# Mutating an antibody Fv against a Burkholderiales excisionase

The target is an excisionase from Burkholderiales: MTQQADNTQPFVQSARFVTIKLCATMTGLSPAAVEKRIERGHWVENKEWRRGRDGRIWIDTKGIEAWVLQATE

The starting Fv, with its heavy chain (HC) and light chain (LC) each numbered sequentially, is: VH: EVQLVQSGAEVKKPGASVKVSCKASGYTLTDYPHHWVRQAPGQGLEWIGGIDPNNGETIYRRKFQGRVTMTADTSTSTVYMELSSLRSEDTAVYYCARHELFSFEYWGQGTLVTVSS VL: DVQVTQSPSSLSASVGDRVTITCRSSQSVKNSNSINALSWYLHKPGKAPQLLIYEASRRASGVPDRFSGSGSGTDFTLTISSLQPEDFATYYCMQNLNFRATFGQGTKVEIK

In silico complex, binder last:
Amino acid sequence: MTQQADNTQPFVQSARFVTIKLCATMTGLSPAAVEKRIERGHWVENKEWRRGRDGRIWIDTKGIEAWVLQATE
Amino acid sequence: EVQLVQSGAEVKKPGASVKVSCKASGYTLTDYPHHWVRQAPGQGLEWIGGIDPNNGETIYRRKFQGRVTMTADTSTSTVYMELSSLRSEDTAVYYCARHELFSFEYWGQGTLVTVSS
Amino acid sequence: DVQVTQSPSSLSASVGDRVTITCRSSQSVKNSNSINALSWYLHKPGKAPQLLIYEASRRASGVPDRFSGSGSGTDFTLTISSLQPEDFATYYCMQNLNFRATFGQGTKVEIK
């Protein structure tokens, strides 16, 4: 067991709100698949996503977790 | 930076086929759908169809169904449009464009296809 | 199929004029999230089209404040508040609600 193998591994924390591209990376979906869920209304404004002050779409990671679990209520 | 670079101008005879390429750079091709749009001389913009390179699914305008084929090659980051049974009214500038939330923000430079006897 | 009609087909204007172009679709282009799948493009000969407005009212990056969009459902408007020399071009609206895009026929804005 090497003393240095895992001591310097970077610690990455996820934000609650992420961009479409990061959401795609975190979930294994393509950015297009994320966009398609918004375009088709499967992901709902203020549940899975919302518009930021910059006009950008922000994905709510808590919202998509609930959506995946099918526990929307 | 995102770029879409199309193949060069083509001159074809009626009845022939043409295949236009659109090479993507600055992003992964399979991350976005792509569309083809044309403009004939003196006419407006006309949507031809689209392809999702992630799964190869295509949607064509009904007018072009049976004459158009769109394909993607992920190994070269290129989408293609092939139009067969060419007529003089197919003379146009053909554009590729990248789909992003209902709209087309990035476009290729256009490819002039001239169909003449 | 969704049909999209622009008005007027052409107009003549001077630098500094306010220009209004309308776009009407045969069906609502609003999705279930109340997003209008309607965009506006500027097109000059020899150049690729340029996105001006997306989602009916949002300016694309780098587009000047003089361009604004409004409307919902079936009726939409592009306004240029003070026309500049570089704005003489043909303008198109496009709906793309279901991955089947439809362009309006275009509005040519010419110098008076």

Every structure and binding outcome here is a computed prediction, and none has been measured.

## Variant 1

The predicted effect of HC Y32F, HC P33G and LC R58F on binding is unfavorable. HC Phe32 still rests against target Pro31, and LC Phe58 meets target Arg51 and Gly55 without the old like-charge pairing. HC Gly33, however, gives up the proline's contact with target Ala32. That loss, or a floppier loop, may outweigh the electrostatic relief. The starting Fv remains the current lead.

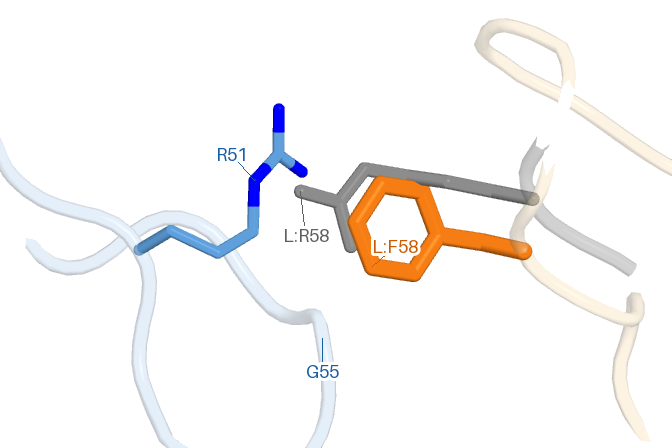
LC R58F is shown near target Arg51 and Gly55, with the old side chain gray, the new one orange and target residues blue. In every panel, a dashed line is a polar contact in that particular model; some don't hold up in repeat predictions, and the text doesn't count them.

## Variant 2

Against the current lead, the computed outcome for HC E100R, LC N33E and LC F99M is a loss. LC Asn33 normally hydrogen-bonds to the target backbone at Ile38, Trp43 and Glu45, while LC Phe99 lies against target Lys36 and Glu39. The variant cannot be placed reliably, but glutamate's inability to donate hydrogen bonds is one plausible cost.

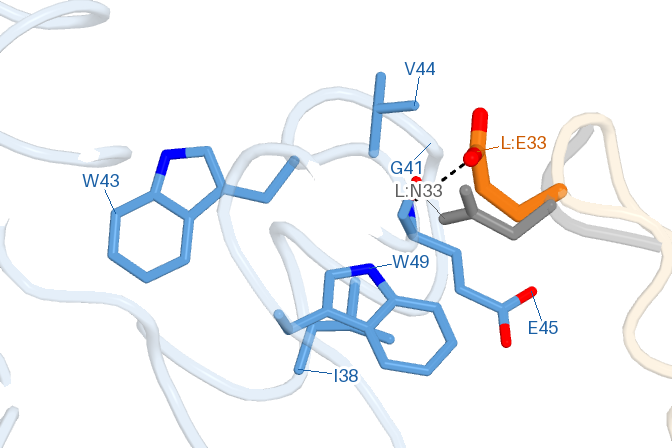
LC N33E is shown with target Ile38, Trp43, Glu45 and Trp49.

## Variant 3

With LC S32L and LC E55D, the Fv's modelled hold on the target is much weaker. In the current lead, LC Ser32 only grazes target Arg40 and Gly41, and LC Glu55 forms a salt bridge with target Arg51. Leucine may crowd its loop, or the shorter aspartate may fall short of the arginine, though the new geometry is uncertain.

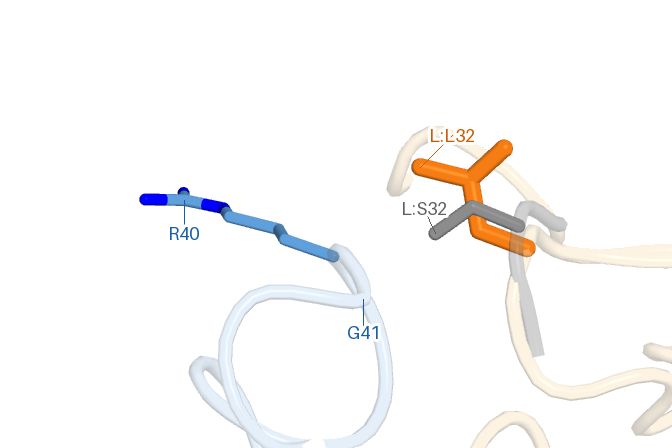
LC S32L is shown beside target Arg40 and Gly41.

## Variant 4

According to the prediction, HC Y32F and LC Y54F make the Fv worse at holding the target. Each removes only a hydroxyl. HC Tyr32 touches target Pro31, as phenylalanine also does in variant 1, and the framework residue LC Tyr54 has no consistent target partner. With no dependable model of the new complex, the contacts leave this loss unexplained.

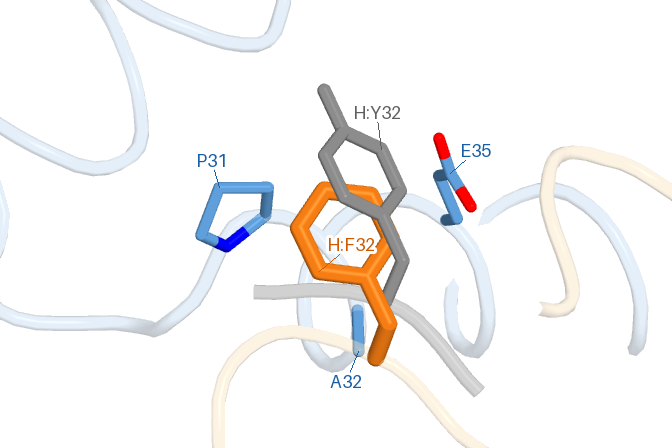
HC Y32F is shown with target Pro31, Ala32 and Glu35.

## Variant 5

Introducing LC N31F, LC N33E and LC F99M is expected to lower binding sharply. Both asparagines tie CDR-L1 to the target backbone, LC Asn31 doing so at Ile38 and Glu39. Neither replacement side chain can donate a hydrogen bond, so the loop may lose its grip, although no clear binding geometry emerges to confirm this.

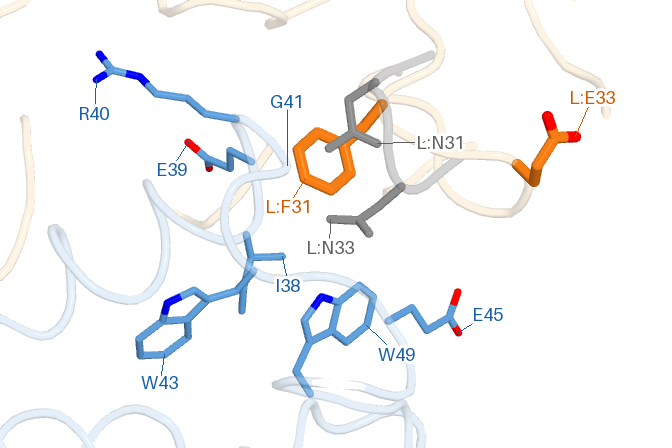
LC N31F and LC N33E are overlaid on the current lead's pose near target Ile38, Glu39, Trp43 and Glu45.

## Variant 6

HC D31T, HC Y32N and LC I35Y appear to impair predicted binding severely. The original CDR-H1 pair sits against target Pro31, with a main-chain hydrogen bond from HC Asp31 to target Ala32, while LC Ile35 contacts target Trp49. Shrinking one packing residue and enlarging another could spoil both patches, but the variant's placement is unresolved.

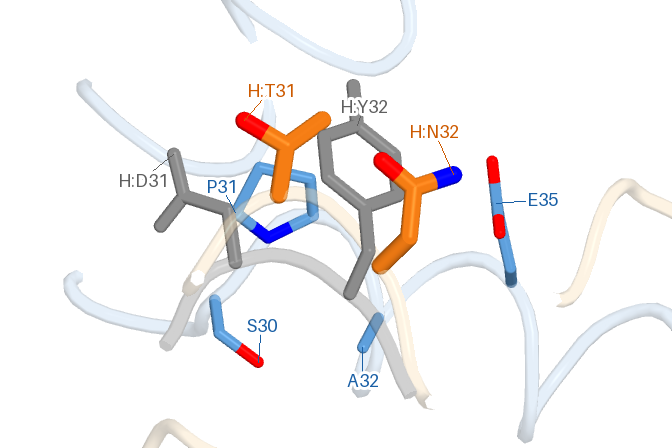
HC D31T and HC Y32N are shown with target Ser30, Pro31, Ala32 and Glu35.

## Variant 7

The computed effect of HC L101D, LC N33D and LC F99P on binding is strongly unfavorable. HC Leu101, in CDR-H3, nestles among target Glu35, Glu39 and Ile57. The new contacts are uncertain, but aspartate there would put a negative charge between two others. The LC mutations also remove a hydrogen-bond donor and an aromatic ring, so the blame may be shared.

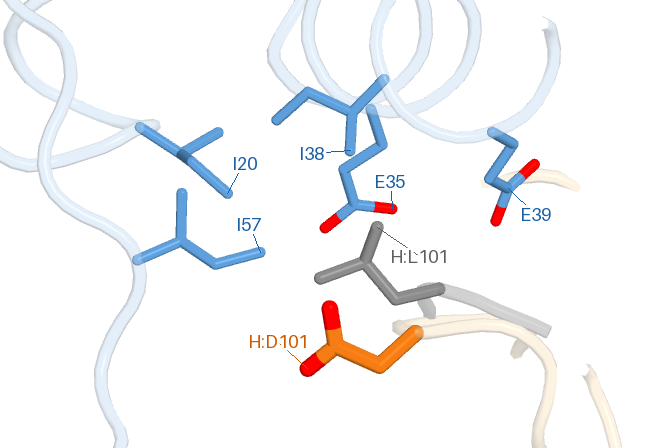
HC L101D is overlaid on the current lead's pose among target Ile20, Glu35, Ile38, Glu39 and Ile57.

## Variant 8

Relative to the current lead, LC N33R with LC N36R gives a predicted loss in binding. LC Asn36 has no stable target contact, whereas LC Asn33 fits against the target backbone and Trp49. Two long, charged side chains may suit this loop poorly, though the model does not settle on an arrangement.

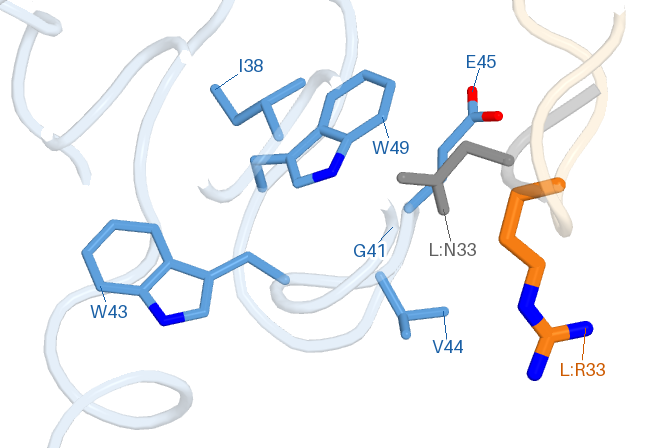
LC N33R is shown with target Ile38, Trp43, Glu45 and Trp49.

## Variant 9

With HC Y32N and HC F102L, the predicted hold on the target is far weaker. Two aromatic rings disappear, one from beside target Pro31 and one from beside target Glu39. Leucine could in principle keep the main-chain hydrogen bond that HC Phe102 makes to that glutamate, so lost ring packing is a reasonable guess in the absence of a reliable structure.

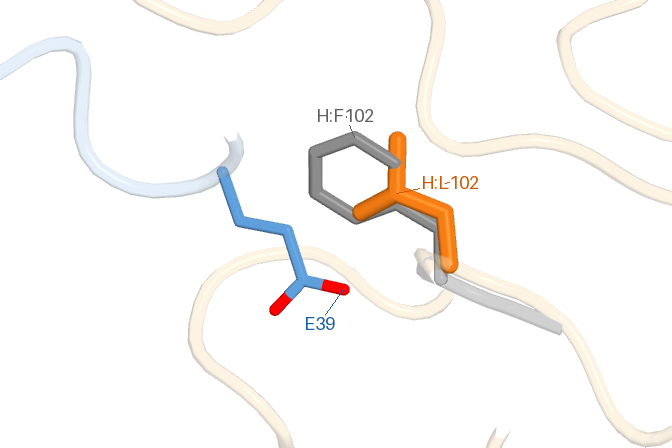
HC F102L is overlaid on the current lead's pose beside target Glu39.

## Variant 10

By the prediction, HC D31L, HC H99D and HC F102N leave the Fv much worse at holding the target. HC His99 and HC Phe102 both hydrogen-bond to target Glu39 in the current lead. Aspartate would probably repel that carboxylate, and asparagine would cover it less than a ring does, although where this variant sits is unclear.

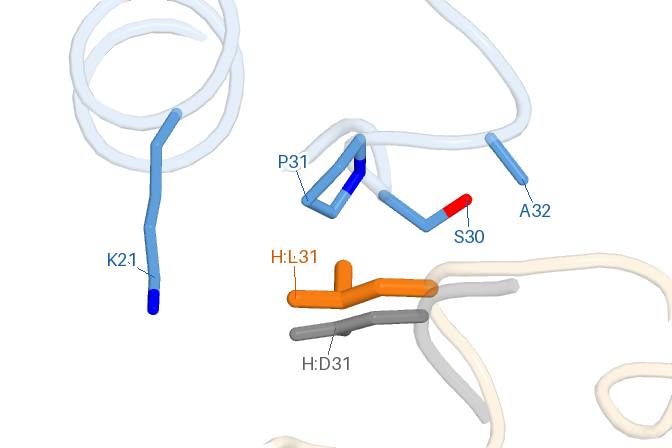
HC D31L is overlaid on the current lead's pose near target Lys21, Ser30, Pro31 and Ala32.

## Variant 11

Introducing HC P33F, HC N55D and HC L101W is predicted to raise binding greatly. HC Trp101 keeps the leucine's contacts with target Glu35 and Ile57, gives up those with Glu39, and reaches Ile20 and Ile38. Its larger ring seems to fill this hydrophobic patch more completely.

HC Phe33 lies against target Lys36, where proline touched Ala32, and HC Asp55 turns an idle CDR-H2 position into a salt bridge with the same lysine. HC Glu57 gains salt bridges to target Lys36 and Arg40, while HC Tyr32 loses contact with target Pro31. Both packing and charge pairing may contribute, and no mutation can be credited alone. All three carry forward in what is now the current lead.

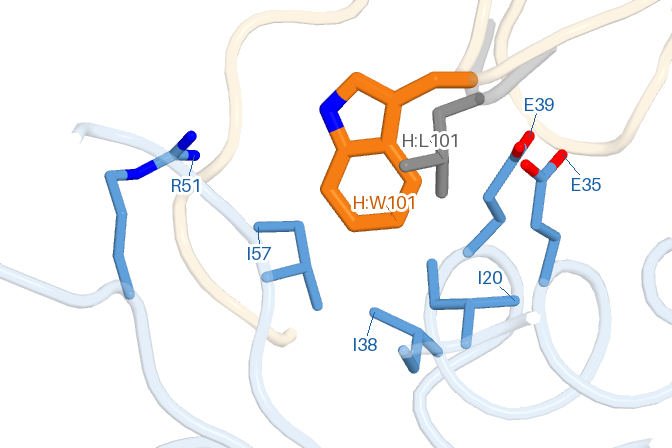
HC L101W is shown among target Ile20, Glu35, Ile38, Glu39 and Ile57.

## Variant 12

HC D31I, HC F33Y and LC F99R appear to damage modelled binding badly. In the current lead, both phenylalanines touch target Lys36, and LC Phe99 also meets target Glu39 and Arg40. Arginine would bring positive charge near two basic residues, a possible cause that the uncertain structure cannot separate from the HC changes.

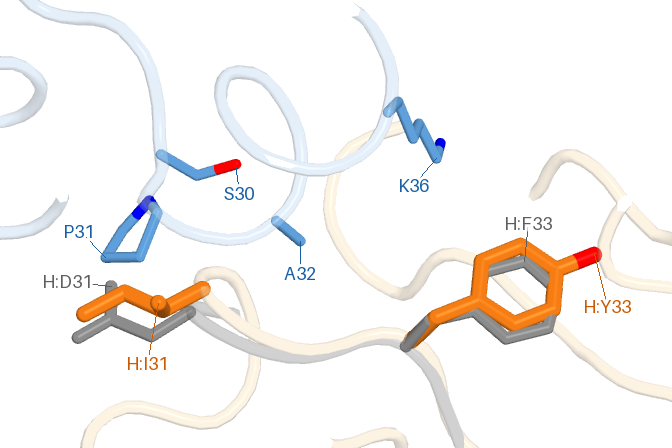
HC D31I and HC F33Y are overlaid on the current lead's pose near target Pro31, Ala32 and Lys36.

## Variant 13

The predicted effect of LC N31H and LC F99Y on binding is favorable. LC His31 preserves the hydrogen bonds to the target backbone at Ile38 and Glu39 and adds packing against both. LC Tyr99, in CDR-L3, loses contact with target Arg40 but stays against Lys36 and Glu39, now hydrogen-bonding to the lysine's backbone and to the glutamate.

Nearby, LC Ser32 engages target Glu45 and Trp49, while LC Asn33 releases its bonds to the target backbone. Rings that both pack and hydrogen-bond seem well suited to this helix. Both mutations join the current lead.

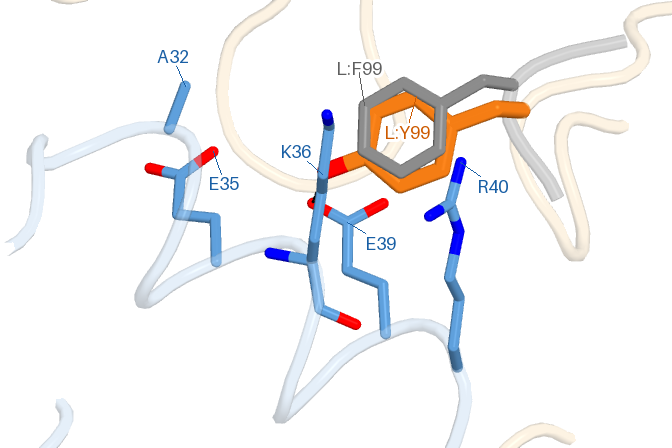
LC F99Y is shown with target Glu35, Lys36, Glu39 and Arg40.

## Variant 14

Compared with the current lead, the computed outcome for HC H99R and LC R58Q is a large loss. HC Arg99 replaces a hydrogen bond to target Glu39 with a salt bridge, and LC Gln58 no longer contacts target Arg51. Although new main-chain bonds to both target residues form elsewhere, HC Phe102 and LC Tyr99 lose their hydrogen bonds to the glutamate. The long arginine may disrupt a network worth more than its salt bridge.

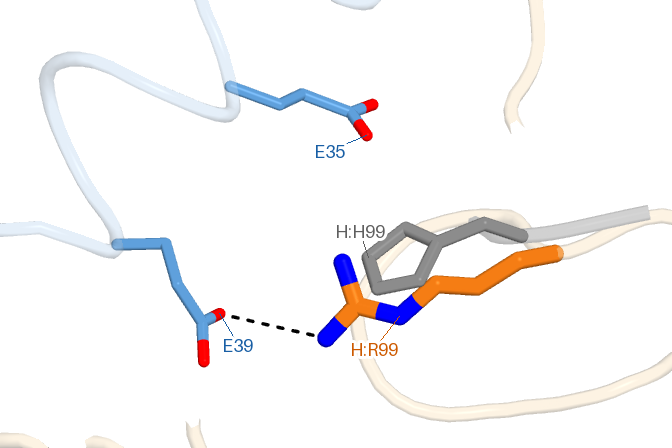
HC H99R is shown with target Glu35 and Glu39.

## Variant 15

With HC F102E and LC N98P, the Fv's expected hold is much weaker. Glutamate replaces the ring covering target Glu39, inviting repulsion. LC Asn98 only brushes target Glu39 and Arg40, but proline could reshape CDR-L3 next to LC Tyr99. Both explanations are tentative because the complex is poorly defined.

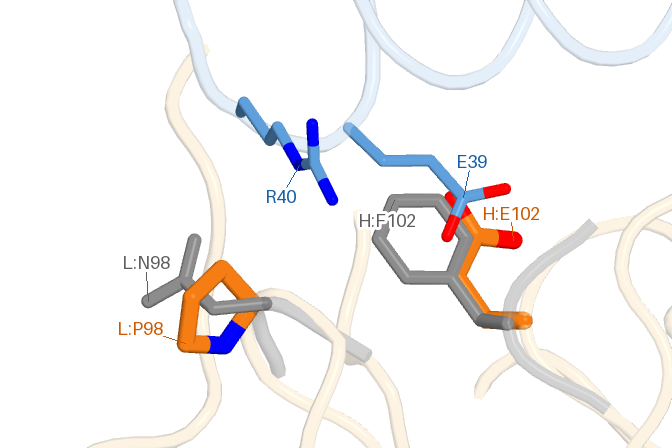
HC F102E and LC N98P are overlaid on the current lead's pose near target Glu39 and Arg40.

## Variant 16

According to the prediction, HC F102Y, LC H31Y and LC S34Y make the Fv far worse at holding the target. HC Tyr102 keeps the phenylalanine's contacts. LC Tyr31, however, trades its hold on target Ile38 and Glu39 for contact with Arg40, and LC Tyr34 loses the serine's hydrogen bond to target Glu45. HC Trp101 also shifts from target Ile20 toward Trp49. Although LC Asn33 regains some bonds, the tyrosines may be too bulky for CDR-L1.

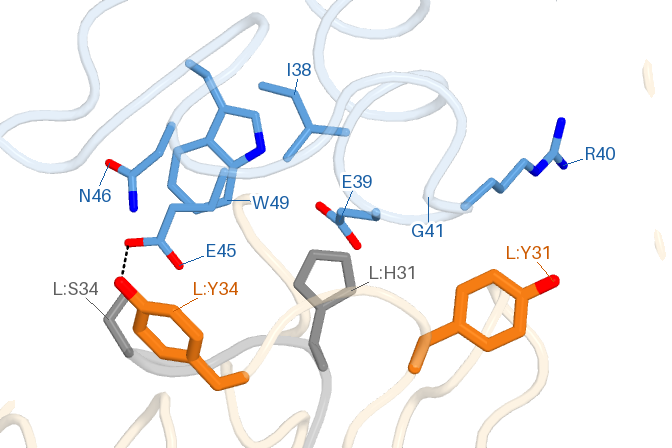
LC H31Y and LC S34Y are shown with target Ile38, Glu39, Arg40 and Glu45.

## Variant 17

Introducing HC D55Q, HC F102K and LC N33R is expected to lower binding steeply. HC Gln55 forfeits the salt bridge to target Lys36. HC Lys102 gains one to target Glu39, but the ring packing and the hydrogen bond from HC His99 disappear. LC Arg33 keeps its main-chain bond to target Glu45, which suggests that the HC mutations cost more.

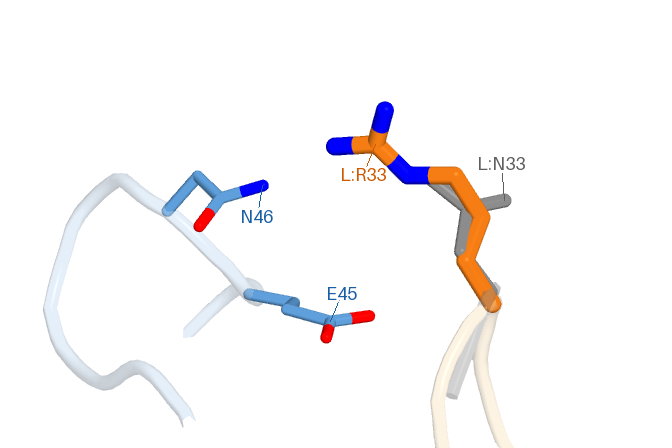
LC N33R is shown beside target Glu45 and Asn46.

## What the target asks of a binder

The best design is variant 13, which carries HC P33F, HC N55D, HC L101W, LC N31H and LC F99Y. Its interface is confidently modelled, and it is predicted to bind far better than the starting Fv.

Its sequence is: VH: EVQLVQSGAEVKKPGASVKVSCKASGYTLTDYFHHWVRQAPGQGLEWIGGIDPNDGETIYRRKFQGRVTMTADTSTSTVYMELSSLRSEDTAVYYCARHEWFSFEYWGQGTLVTVSS VL: DVQVTQSPSSLSASVGDRVTITCRSSQSVKHSNSINALSWYLHKPGKAPQLLIYEASRRASGVPDRFSGSGSGTDFTLTISSLQPEDFATYYCMQNLNYRATFGQGTKVEIK

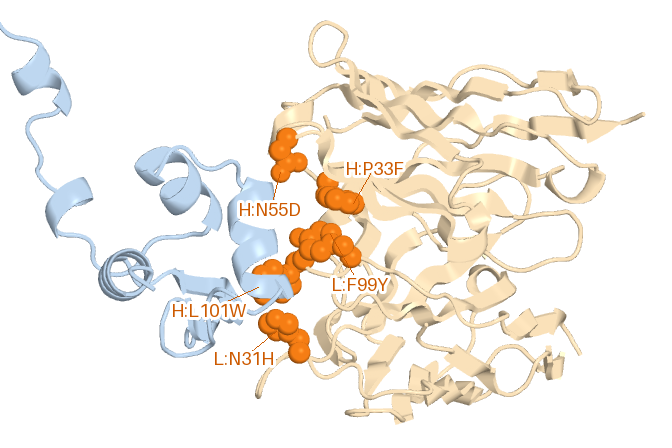
The final complex is shown with the target pale blue, the Fv pale orange and side chains that differ from the start as orange spheres.

The predictions favor a large aromatic at HC 101 against target Ile20, Ile38 and Ile57. Around target Lys36, they favor phenylalanine at HC 33 and acids at HC 52, 55 and 57. Target Glu39 is best served by rings and hydrogen bonds from HC His99, HC Phe102, LC His31 and LC Tyr99. At the edges, they favor keeping HC Asp31 by target Pro31, small polar residues at LC 32 to 34 by target Glu45, and LC Glu55 opposite target Arg51.

Because the mutations come in groups, single-position lessons remain inferences. With that caution, the predictions favor avoiding bulky replacements for the CDR-L1 serines, phenylalanine or tyrosine at LC 31, and charged replacements at HC 99 or 102, even those that form a salt bridge with target Glu39.